Engineer: The target is antibiotic biosynthesis monooxygenase from Actinomycetes bacterium: MIVISGRMRFDPAHRDHALAEIAPVVAATATEEGNVHYRYYADLEDPNVLLLFEEWRDDEALQAHFAQPYVLSFLEQLPTLGMVEASVHRYDVSTKSLMG

The starting nanobody, numbered sequentially along its chain, is: QVQLQESGGGLVQAGGSLRLSCVASGRTISRLVNVWFRQAPGKERKFVAAIVGPVSNYAESVKGRFTISRDNAKNTVHLQMNSLKPEDTAVYYCHSLLYFSFEFYWGKGTQVTVSS

Structure prediction before any mutation:
Amino acid sequence: MIVISGRMRFDPAHRDHALAEIAPVVAATATEEGNVHYRYYADLEDPNVLLLFEEWRDDEALQAHFAQPYVLSFLEQLPTLGMVEASVHRYDVSTKSLMG
Amino acid sequence: QVQLQESGGGLVQAGGSLRLSCVASGRTISRLVNVWFRQAPGKERKFVAAIVGPVSNYAESVKGRFTISRDNAKNTVHLQMNSLKPEDTAVYYCHSLLYFSFEFYWGKGTQVTVSS
């Protein structure tokens, strides 16, 4: 399983527009067979910081996601949506276990 | 820095075939998303096909007729175009991106003209 963890800061003036462009990407990603989880979250102390948490069945599922034209379009648009900081990490996960 | 150079365009009769090539220099393409776009006169640039690792995706209008492939040893992306139609007439652009680093690269394009 592949986990993607992203932290992005948006210019306050563009945040609402960025959310509007993010919403259809979340909806479309949820329809991809290999997607286990894909969701944006707002930071509790700074609403201009969004956290992206993704779970993908395997590497091919993630590669299929990046082959989607709606994803390619969104990635190219991100700098114009007021994103001023970003850090994204990939985790190759051997085991996922429920703890609660 | 990545430079992309397309080749293989030309004039072909409907029903014919062409093979486009895009040679990359400056970086290995095996870690990139590689895409073909096309732009007909007076129209917006449209997605044709993408390849990411072993996975490929196609616009509905070209499925079954076009095949995207990658030759990592030659750092080259190909677009095999079969059963060509006049509506496939366009400038074809090679495009590459390195996801999450916001590096986007475009070729200069190659003309494909399909006569009826």
């Amino acid at each position: 399983m592949i986990v993607i963890s992203g932290r992005m800061r948006f210019d306050p003036a563009h945040r609402d527009h960025a959310l509007a462009e993010i919403a259809p990407v979340v909806a479309a990603t949820a329809t991809e067979e290999g997607n286990v989880h894909y969701r944006y979250y707002a930071d509790l102390e700074d609403p201009n910081v969004l956290l992206l948490f993704e779970e993908w069945r395997d590497d091919e599922a993630l590669q299929a996601h990046f082959a989607q034209p709606y994803v390619l379009s969104f990635l190219e648009q991100l700098p114009t949506l007021g994103m001023v900081e970003a850090s994204v990490h990939r985790y190759d996960v051997s085991t996922k276990s429920l703890m609660g | 820095q990545v430079q992309l150079q397309e080749s293989g365009g030309g004039l072909v009769q409907a029903g014919g075939s062409l093979r486009l090539s895009c040679v990359a220099s400056g970086r290995t393409i095996s870690r990139l998303v590689n895409v073909w776009f096309r732009q007909a006169p007076g129209k917006e640039r449209k997605f044709v096909a993408a390849i990411v690792g072993p996975v490929s995706n196609y616009a509905e209008s070209v499925k079954g007729r076009f095949t995207i492939s990658r030759d990592n040893a030659k750092n080259t992306v190909h677009l095999q175009m079969n059963s060509l139609k006049p509506e496939d007439t366009a400038v074809y652009y090679c495009h590459s991106l390195l996801y999450f680093s916001f590096e986007f690269y475009w070729g200069k394009g190659t003309q494909v003209t399909v006569s009826s």

Analyst: Every structure and every effect on binding here is computed, not measured.

Engineer: The first variant is Phe104Leu, in the binder's CDR3, where the phenylalanine rests against the target's Leu75 and Glu76. Does that make a better or a worse binder?

Analyst: A worse binder, by prediction, so the starting design remains our reference. Leucine keeps Glu76 but loses Leu75, probably because it has less reach than the ring.

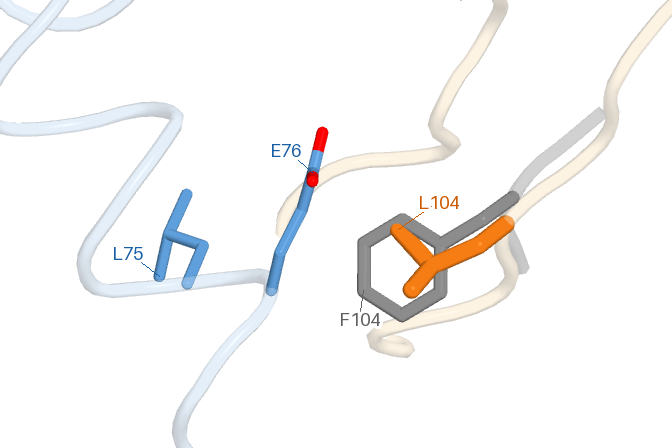
Phe104Leu beside target Leu75 and Glu76, with the old side chain gray, the new one orange and target residues blue. Dashes in these pictures mark polar contacts in a single prediction; only those that persist from model to model count as bonds in the text.

Engineer: Nearby, binder Phe102 lies against the target's Leu78, Pro79 and Met83. Estimate whether Phe102Ile improves, impairs or maintains binding.

Analyst: It is predicted to impair it greatly. Isoleucine holds Pro79 and Met83 and lets go of Leu78. That alone need not explain so large a drop; a side chain that branches next to the backbone may fit poorly here.

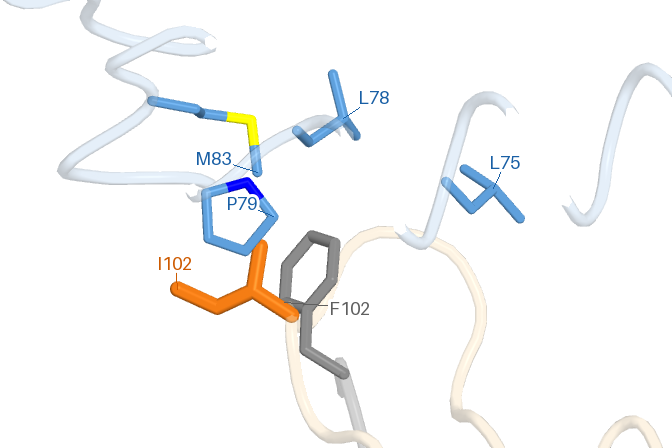
Phe102Ile with target Leu75, Leu78, Pro79 and Met83.

Engineer: Phe104Tyr adds a hydroxyl to the binder ring that meets target Leu75 and Glu76. Should I worry about binding?

Analyst: No, predicted binding is about the same, and the reference keeps phenylalanine. Tyrosine preserves both contacts and adds a hydrogen bond to the Leu75 backbone, which may only repay the cost of taking the hydroxyl out of water.

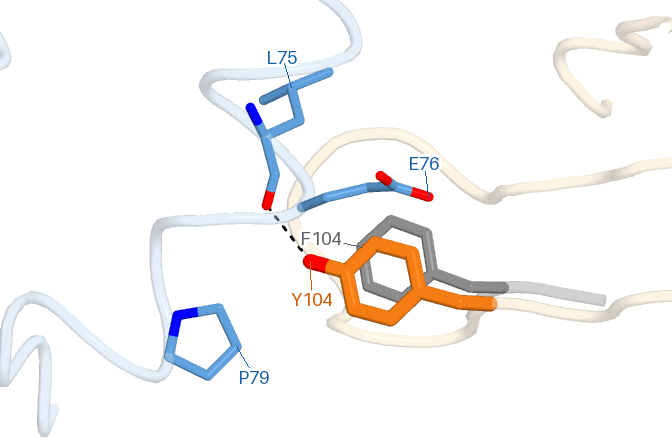
Phe104Tyr with target Leu75, Glu76 and Pro79.

Engineer: In the binder, Asn34 of CDR1 has no lasting target contact, while Val52 of CDR2 touches target Gln63, Phe66 and Ala67. Rate Asn34Phe/Val52Ser as positive, negative or null for affinity.

Analyst: Positive, as modelled, and this becomes the reference. Ser52 gives up Ala67, stays against Gln63 and Phe66, and hydrogen-bonds to Gln63, as binder Tyr99 now does too. Phe34 makes no steady contact. A small polar residue may suit the spot beside Gln63, but the swaps come together, so neither can take the credit.

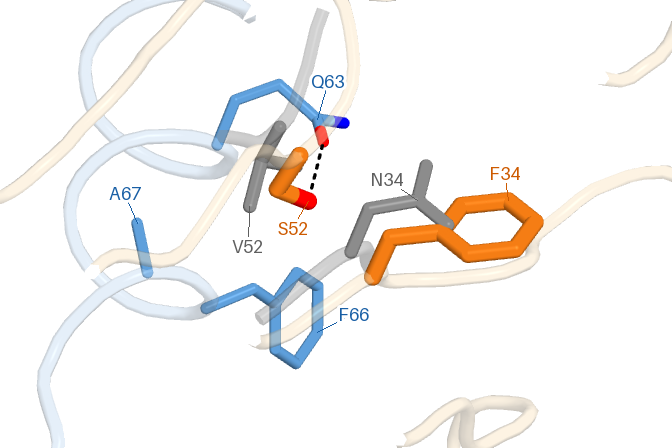
Asn34Phe/Val52Ser with target Gln63, Phe66 and Ala67.

Engineer: Binder Gly53, in CDR2, only grazes target Gln63, and Phe102 sits on the target's Leu78, Pro79 and Met83. Does Gly53Glu/Phe102Leu make a weaker binder?

Analyst: Not weaker, just about equivalent in the prediction, so neither swap is kept. Glu53 still hardly reaches Gln63. Leu102 trades target Leu78 for Val84, and binder Tyr99 moves its hydrogen bond to target Glu54. Leucine may fit where isoleucine does not, though the accompanying swap could be masking a cost.

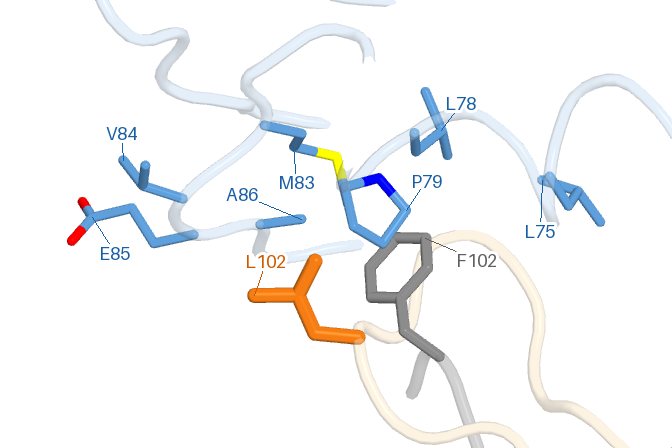
Phe102Leu with target residues including Leu78, Pro79, Met83 and Val84.

Engineer: Ser52Ile/Phe102Leu pairs that same leucine swap with replacing the binder serine that bonds to target Gln63 and touches Phe66. Is this a better or a worse binder?

Analyst: A far worse one, computationally. No reliable bound arrangement emerges, so there are no new contacts to read. Since Leu102 is tolerated in the previous pair, suspicion falls on Ile52, which is bulkier than serine and has no hydroxyl.

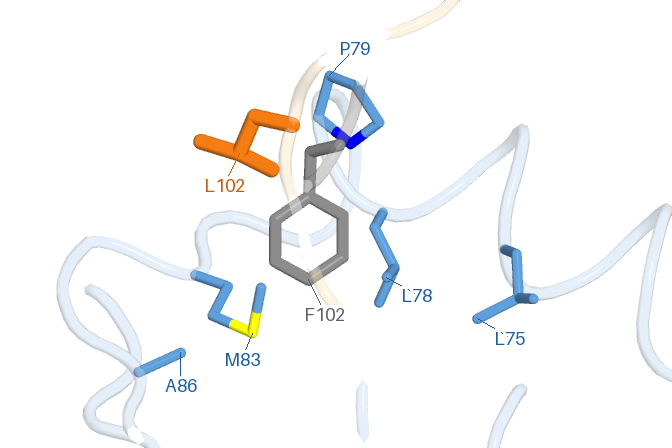
Phe102Leu with target Leu75, Leu78, Pro79, Met83 and Ala86.

Engineer: Gly53Pro changes only the binder glycine that brushes target Gln63. Would you expect it to improve, impair or maintain binding?

Analyst: I expect it to impair binding severely. Pro53 scarcely meets Gln63, binder Ser52 loses target Phe66, and binder Tyr99 loses its bond to Gln63. Both losses also occur in the variant with Glu53, so the contacts don't explain the result. Proline may restrict the loop's backbone unfavorably.

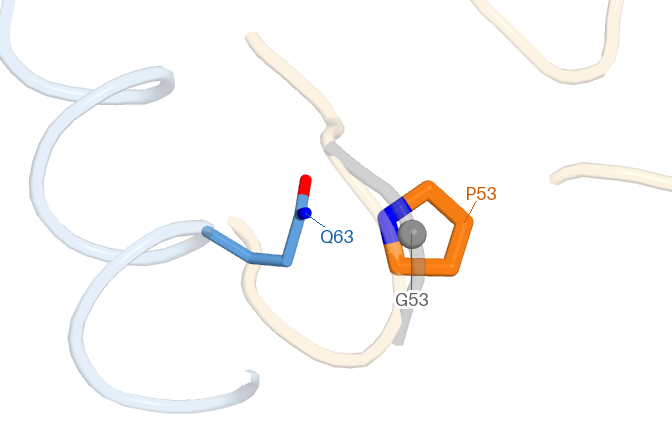
Gly53Pro with target Gln63.

Engineer: Ser52Gly removes the binder side chain that meets target Gln63 and Phe66. Is that any cause for concern?

Analyst: Yes, binding is predicted to worsen sharply, and the nanobody cannot be placed with confidence. Glycine has no hydroxyl to offer Gln63, and next to Gly53 it may leave CDR2 too flexible.

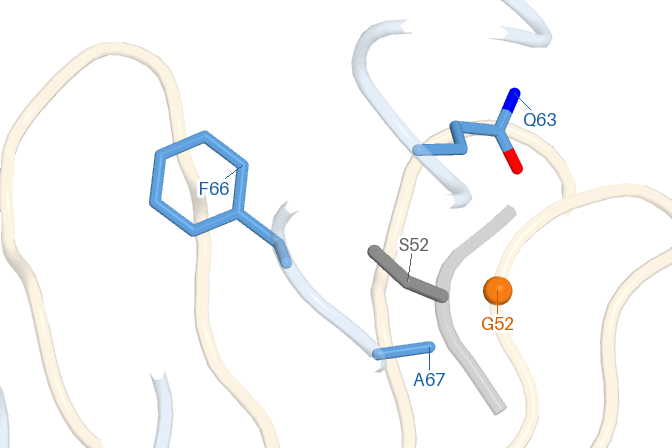
Ser52Gly with target Gln63, Phe66 and Ala67.

Engineer: In CDR2, binder Ser52 bonds to target Gln63, while Asn57 touches target Ala67 and hydrogen-bonds to its backbone. Is Ser52Tyr/Asn57Arg positive, negative or null for affinity?

Analyst: Strongly negative, by prediction, with no trustworthy picture of the complex. Two compact hydrogen-bonding residues become large ones, which probably crowds the target helix. Either swap, or both, could be responsible.

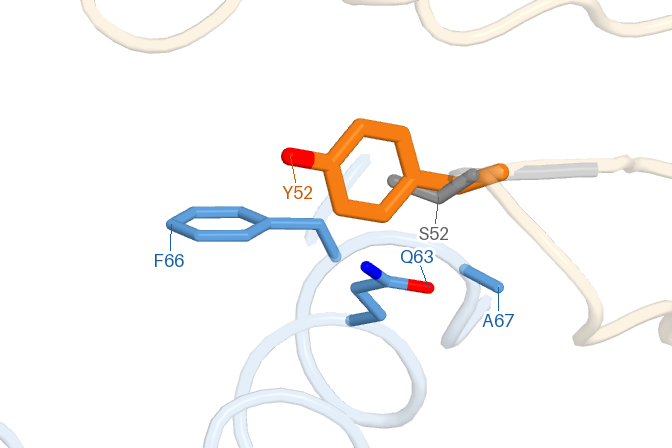
Ser52Tyr with target Gln63, Phe66 and Ala67.

Engineer: In CDR3, binder Phe100 nestles against target Phe66, Leu75 and Val88. I wonder whether Phe100Tyr makes the binder weaker.

Analyst: Not weaker; it is predicted to be stronger, and Tyr100 joins Phe34 and Ser52 in the reference. The ring keeps Phe66 and Val88, exchanges Leu75 for target Ile4, and hydrogen-bonds to target Glu54. The hydroxyl likely helps by finding an acidic partner amid hydrophobic residues. Binder Tyr99 also shifts, leaving its bond to Gln63 for one to the Phe66 backbone.

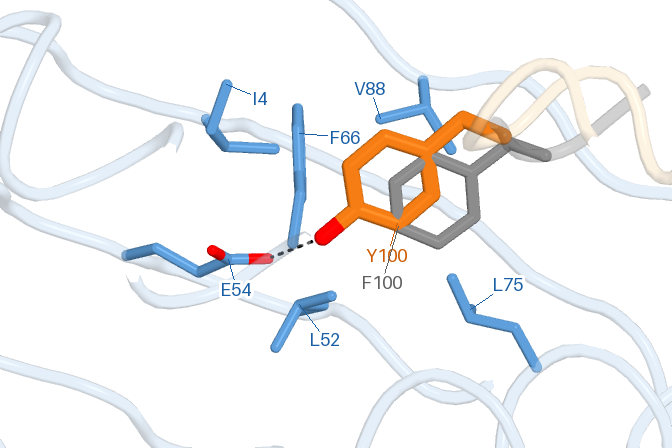
Phe100Tyr with target Ile4, Leu52, Glu54, Phe66, Leu75 and Val88.

Engineer: In this reference, binder Ser52 contacts only target Gln63, still with a hydrogen bond. Does Ser52Lys give a better or a worse binder?

Analyst: A much worse binder, as computed. Its position on the target becomes uncertain, so I can only infer that a long, charged side chain is hard to accommodate where serine fits.

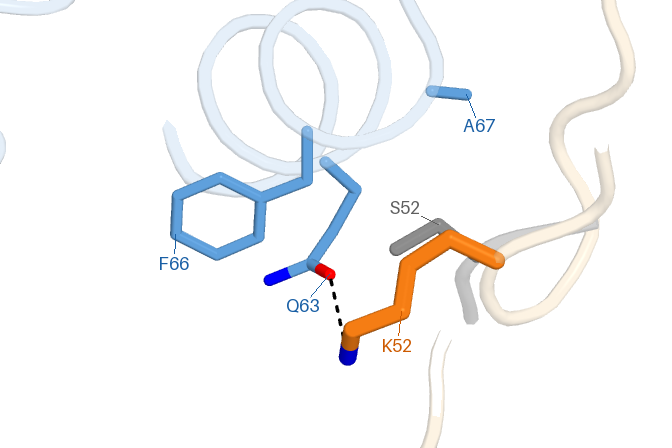
Ser52Lys with target Gln63, Phe66 and Ala67.

Engineer: Phe104Ile replaces the binder ring lying on target Leu75 and Glu76. What is your estimate: improved, impaired or maintained binding?

Analyst: Impaired, according to the prediction. Like leucine, isoleucine keeps Glu76 and loses Leu75, which supports the idea that this position needs enough reach to engage both.

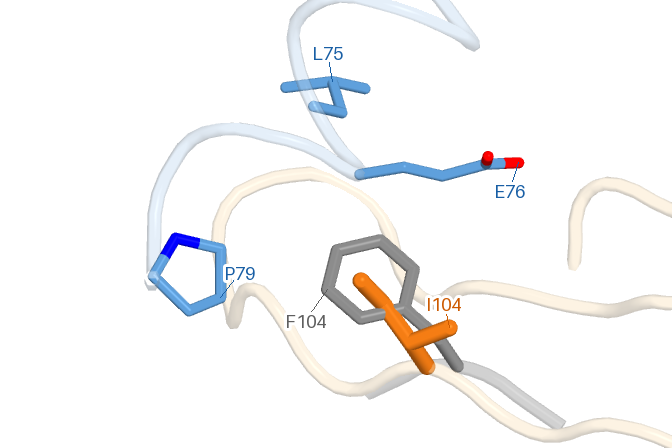
Phe104Ile with target Leu75, Glu76 and Pro79.

Engineer: Binder Tyr100 touches target Ile4, Phe66 and Val88 and bonds to Glu54. Should Tyr100Asp worry me?

Analyst: Yes, predicted binding is far worse. Aspartate makes no steady contact, and binder Leu97 and Tyr99 lose some of theirs. It is probably too short to fill the hydrophobic space, and its charge would be unwelcome near Glu54.

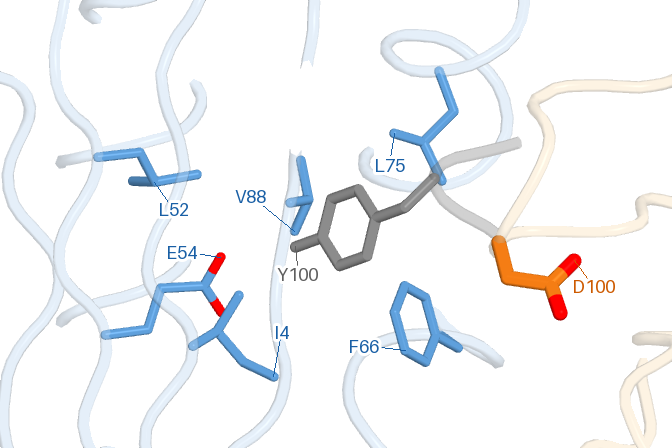
Tyr100Asp with target Ile4, Leu52, Glu54, Phe66, Leu75 and Val88.

Engineer: Ser52Thr adds a methyl group to the binder serine that bonds to target Gln63. Would you rate it positive, negative or null?

Analyst: Negative for predicted affinity, by a wide margin. Threonine bonds to the backbone of Gln63 and touches target Phe66 and Ala67 too, while binder Tyr99 loses target Leu72. The altered hydrogen bond may matter, but the contacts give no clear explanation, especially as the similarly shaped valine sits here in the starting design.

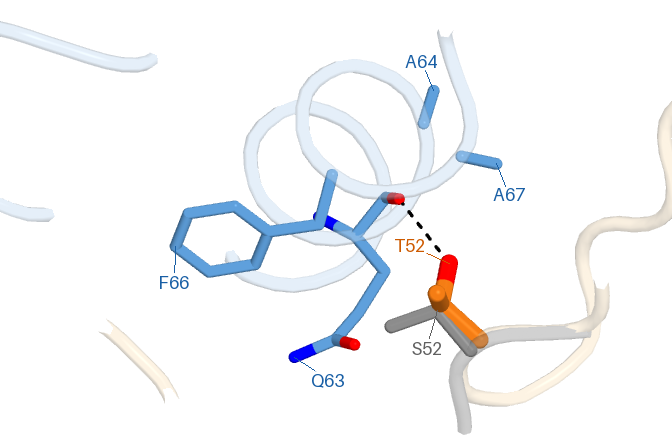
Ser52Thr with target Gln63, Ala64, Phe66 and Ala67.

Engineer: Binder Tyr99, in CDR3, bonds to the backbone of target Phe66 and leans on Phe66, Val71, Leu72 and Leu75. Can you tell me whether Tyr99Pro weakens the binder?

Analyst: It is predicted to be far stronger, in fact, and becomes the reference. Proline itself touches only Phe66, but binder Tyr100 gains target Met8 and Leu52, and binder Ser52 regains Phe66. Proline may hold the loop in a shape that seats Tyr100 more deeply, outweighing the contacts given up.

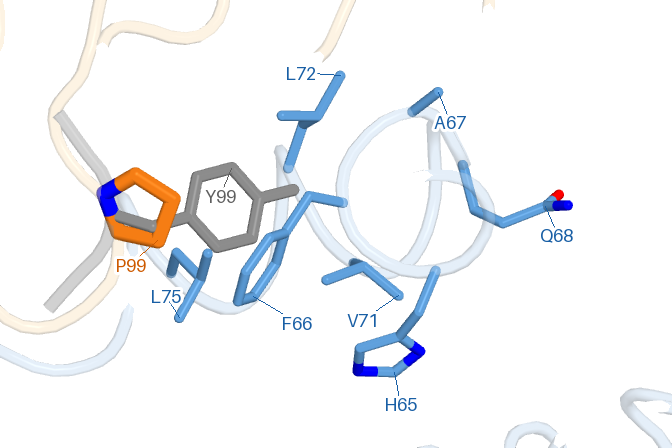
Tyr99Pro with target residues including Phe66, Val71, Leu72 and Leu75.

Engineer: Binder Tyr100 now sits among target Ile4, Met8, Leu52, Phe66, Leu75 and Val88, still bonded to Glu54. With Pro99 beside it, does Tyr100Asp make a better or a worse binder?

Analyst: A far worse binder in the prediction. Aspartate again finds no lasting partner, and binder Phe102 loses target Pro79. With either neighbor, this pocket appears to favor a large, uncharged ring.

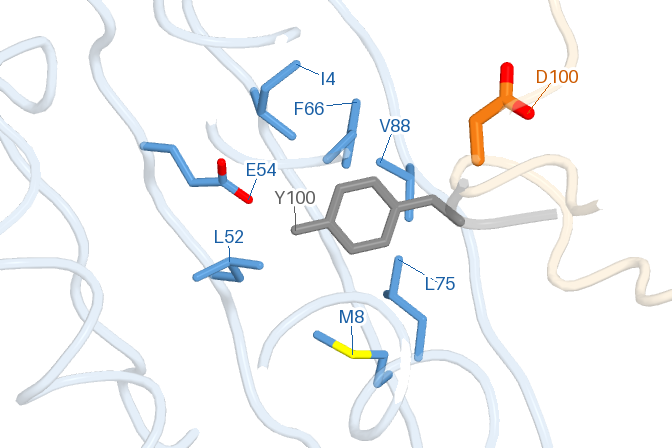
Tyr100Asp with target residues including Ile4, Met8, Leu52, Glu54 and Phe66.

Engineer: Phe104Arg puts a positive charge where the binder's ring meets target Leu75 and Glu76. Does it improve, impair or maintain binding?

Analyst: It is expected to maintain it, and the reference keeps Phe104. Arginine forms a salt bridge with Glu76, bonds to the Leu75 backbone and reaches target Pro79. Elsewhere some hydrophobic contacts appear and others vanish. The cost of desolvating and ordering a flexible, charged side chain may cancel its new bonds.

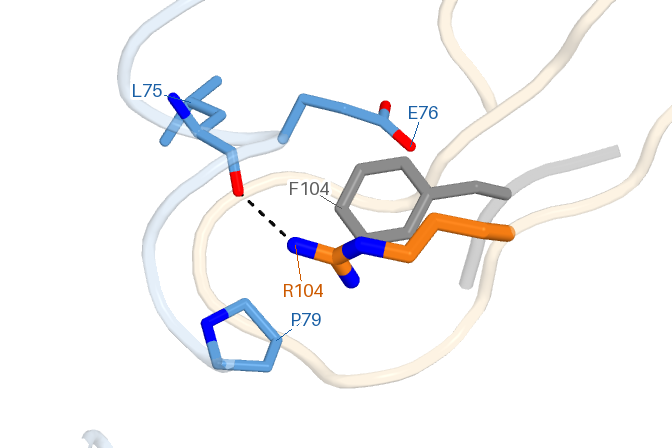
Phe104Arg with target Leu75, Glu76 and Pro79.

Engineer: With Pro99 in place, binder Ser52 bonds to target Gln63 and touches Phe66. Need I be concerned about Ser52Lys in this setting?

Analyst: Yes, binding is predicted to worsen greatly. This time lysine keeps serine's partners, including a hydrogen bond to Gln63, so its own contacts don't explain the drop. Binder Tyr100 loses target Ile4, which might mean that making room for lysine shifts the nanobody.

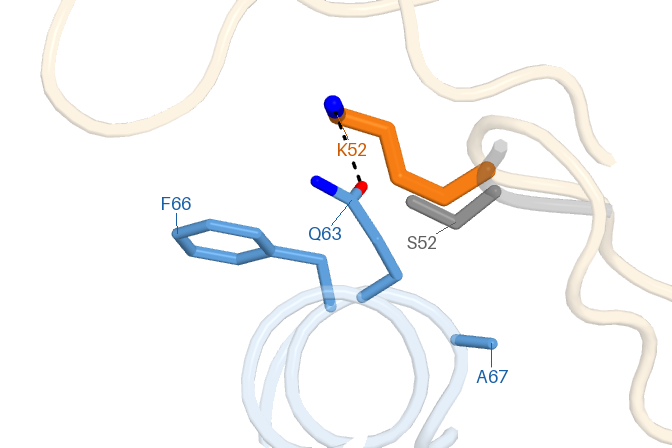
Ser52Lys with target Gln63, Phe66 and Ala67.

Engineer: Binder Val55, in CDR2, rests on target Gln63 and Ala64. Rate Val55Phe for affinity: positive, negative or null?

Analyst: Negative, as modelled, so valine stays. The ring adds target Glu60, but binder Val35 loses target Leu72, binder Ala50 loses target Ala67, and the contacts of Ser52 rearrange. The extra bulk may nudge the binder out of its better fit.

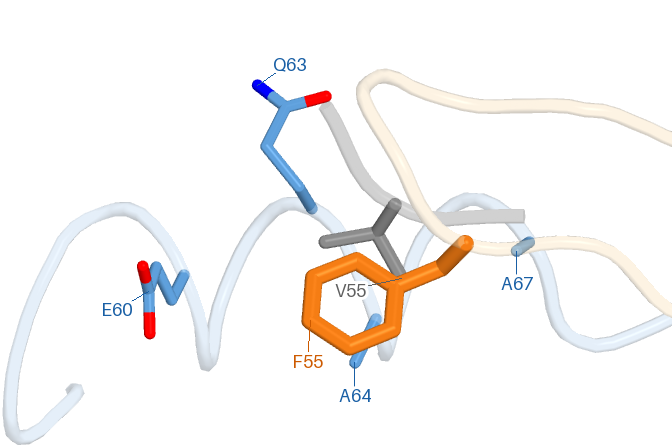
Val55Phe with target Glu60, Gln63, Ala64 and Ala67.

Engineer: Which design comes out best overall?

Analyst: The one carrying Asn34Phe/Val52Ser/Tyr99Pro/Phe100Tyr. It is predicted to bind far better than the start, with a confidently modelled interface. Its sequence is: QVQLQESGGGLVQAGGSLRLSCVASGRTISRLVFVWFRQAPGKERKFVAAISGPVSNYAESVKGRFTISRDNAKNTVHLQMNSLKPEDTAVYYCHSLLPYSFEFYWGKGTQVTVSS

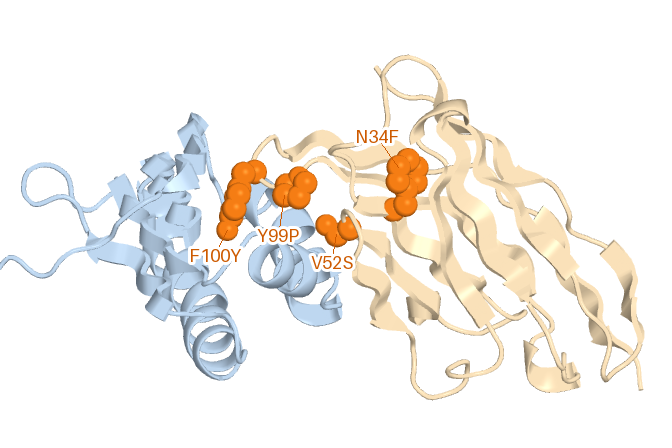
The whole final complex, with the target pale blue, the binder pale orange and side chains that differ from the start as orange spheres.

Engineer: So what does this target want from a binder?

Analyst: In CDR3, the predictions favor tyrosine at 100, filling the pocket of target Ile4, Met8, Leu52, Phe66, Leu75 and Val88 while bonding to Glu54, with proline at 99 apparently helping to seat it. They favor phenylalanine at 102, against target Leu78, Pro79, Met83 and Ala86, though leucine may serve. Position 104 needs a side chain that engages both target Leu75 and Glu76, as phenylalanine, tyrosine and arginine do.

In CDR2, they favor a small serine at 52, bonded to target Gln63, and valine over phenylalanine at 55. Supporting contacts, not varied on their own, include binder Asn57 bonding to the target's Ala67 backbone, binder His95 bonding to target Glu76, and binder Val35 and Leu97 covering target Leu72.

The predictions argue against aspartate at 100, isoleucine at 102, leucine or isoleucine at 104, and proline at 53. They also disfavor every variant that replaces Ser52, even with threonine, which touches more of the target and still fares far worse.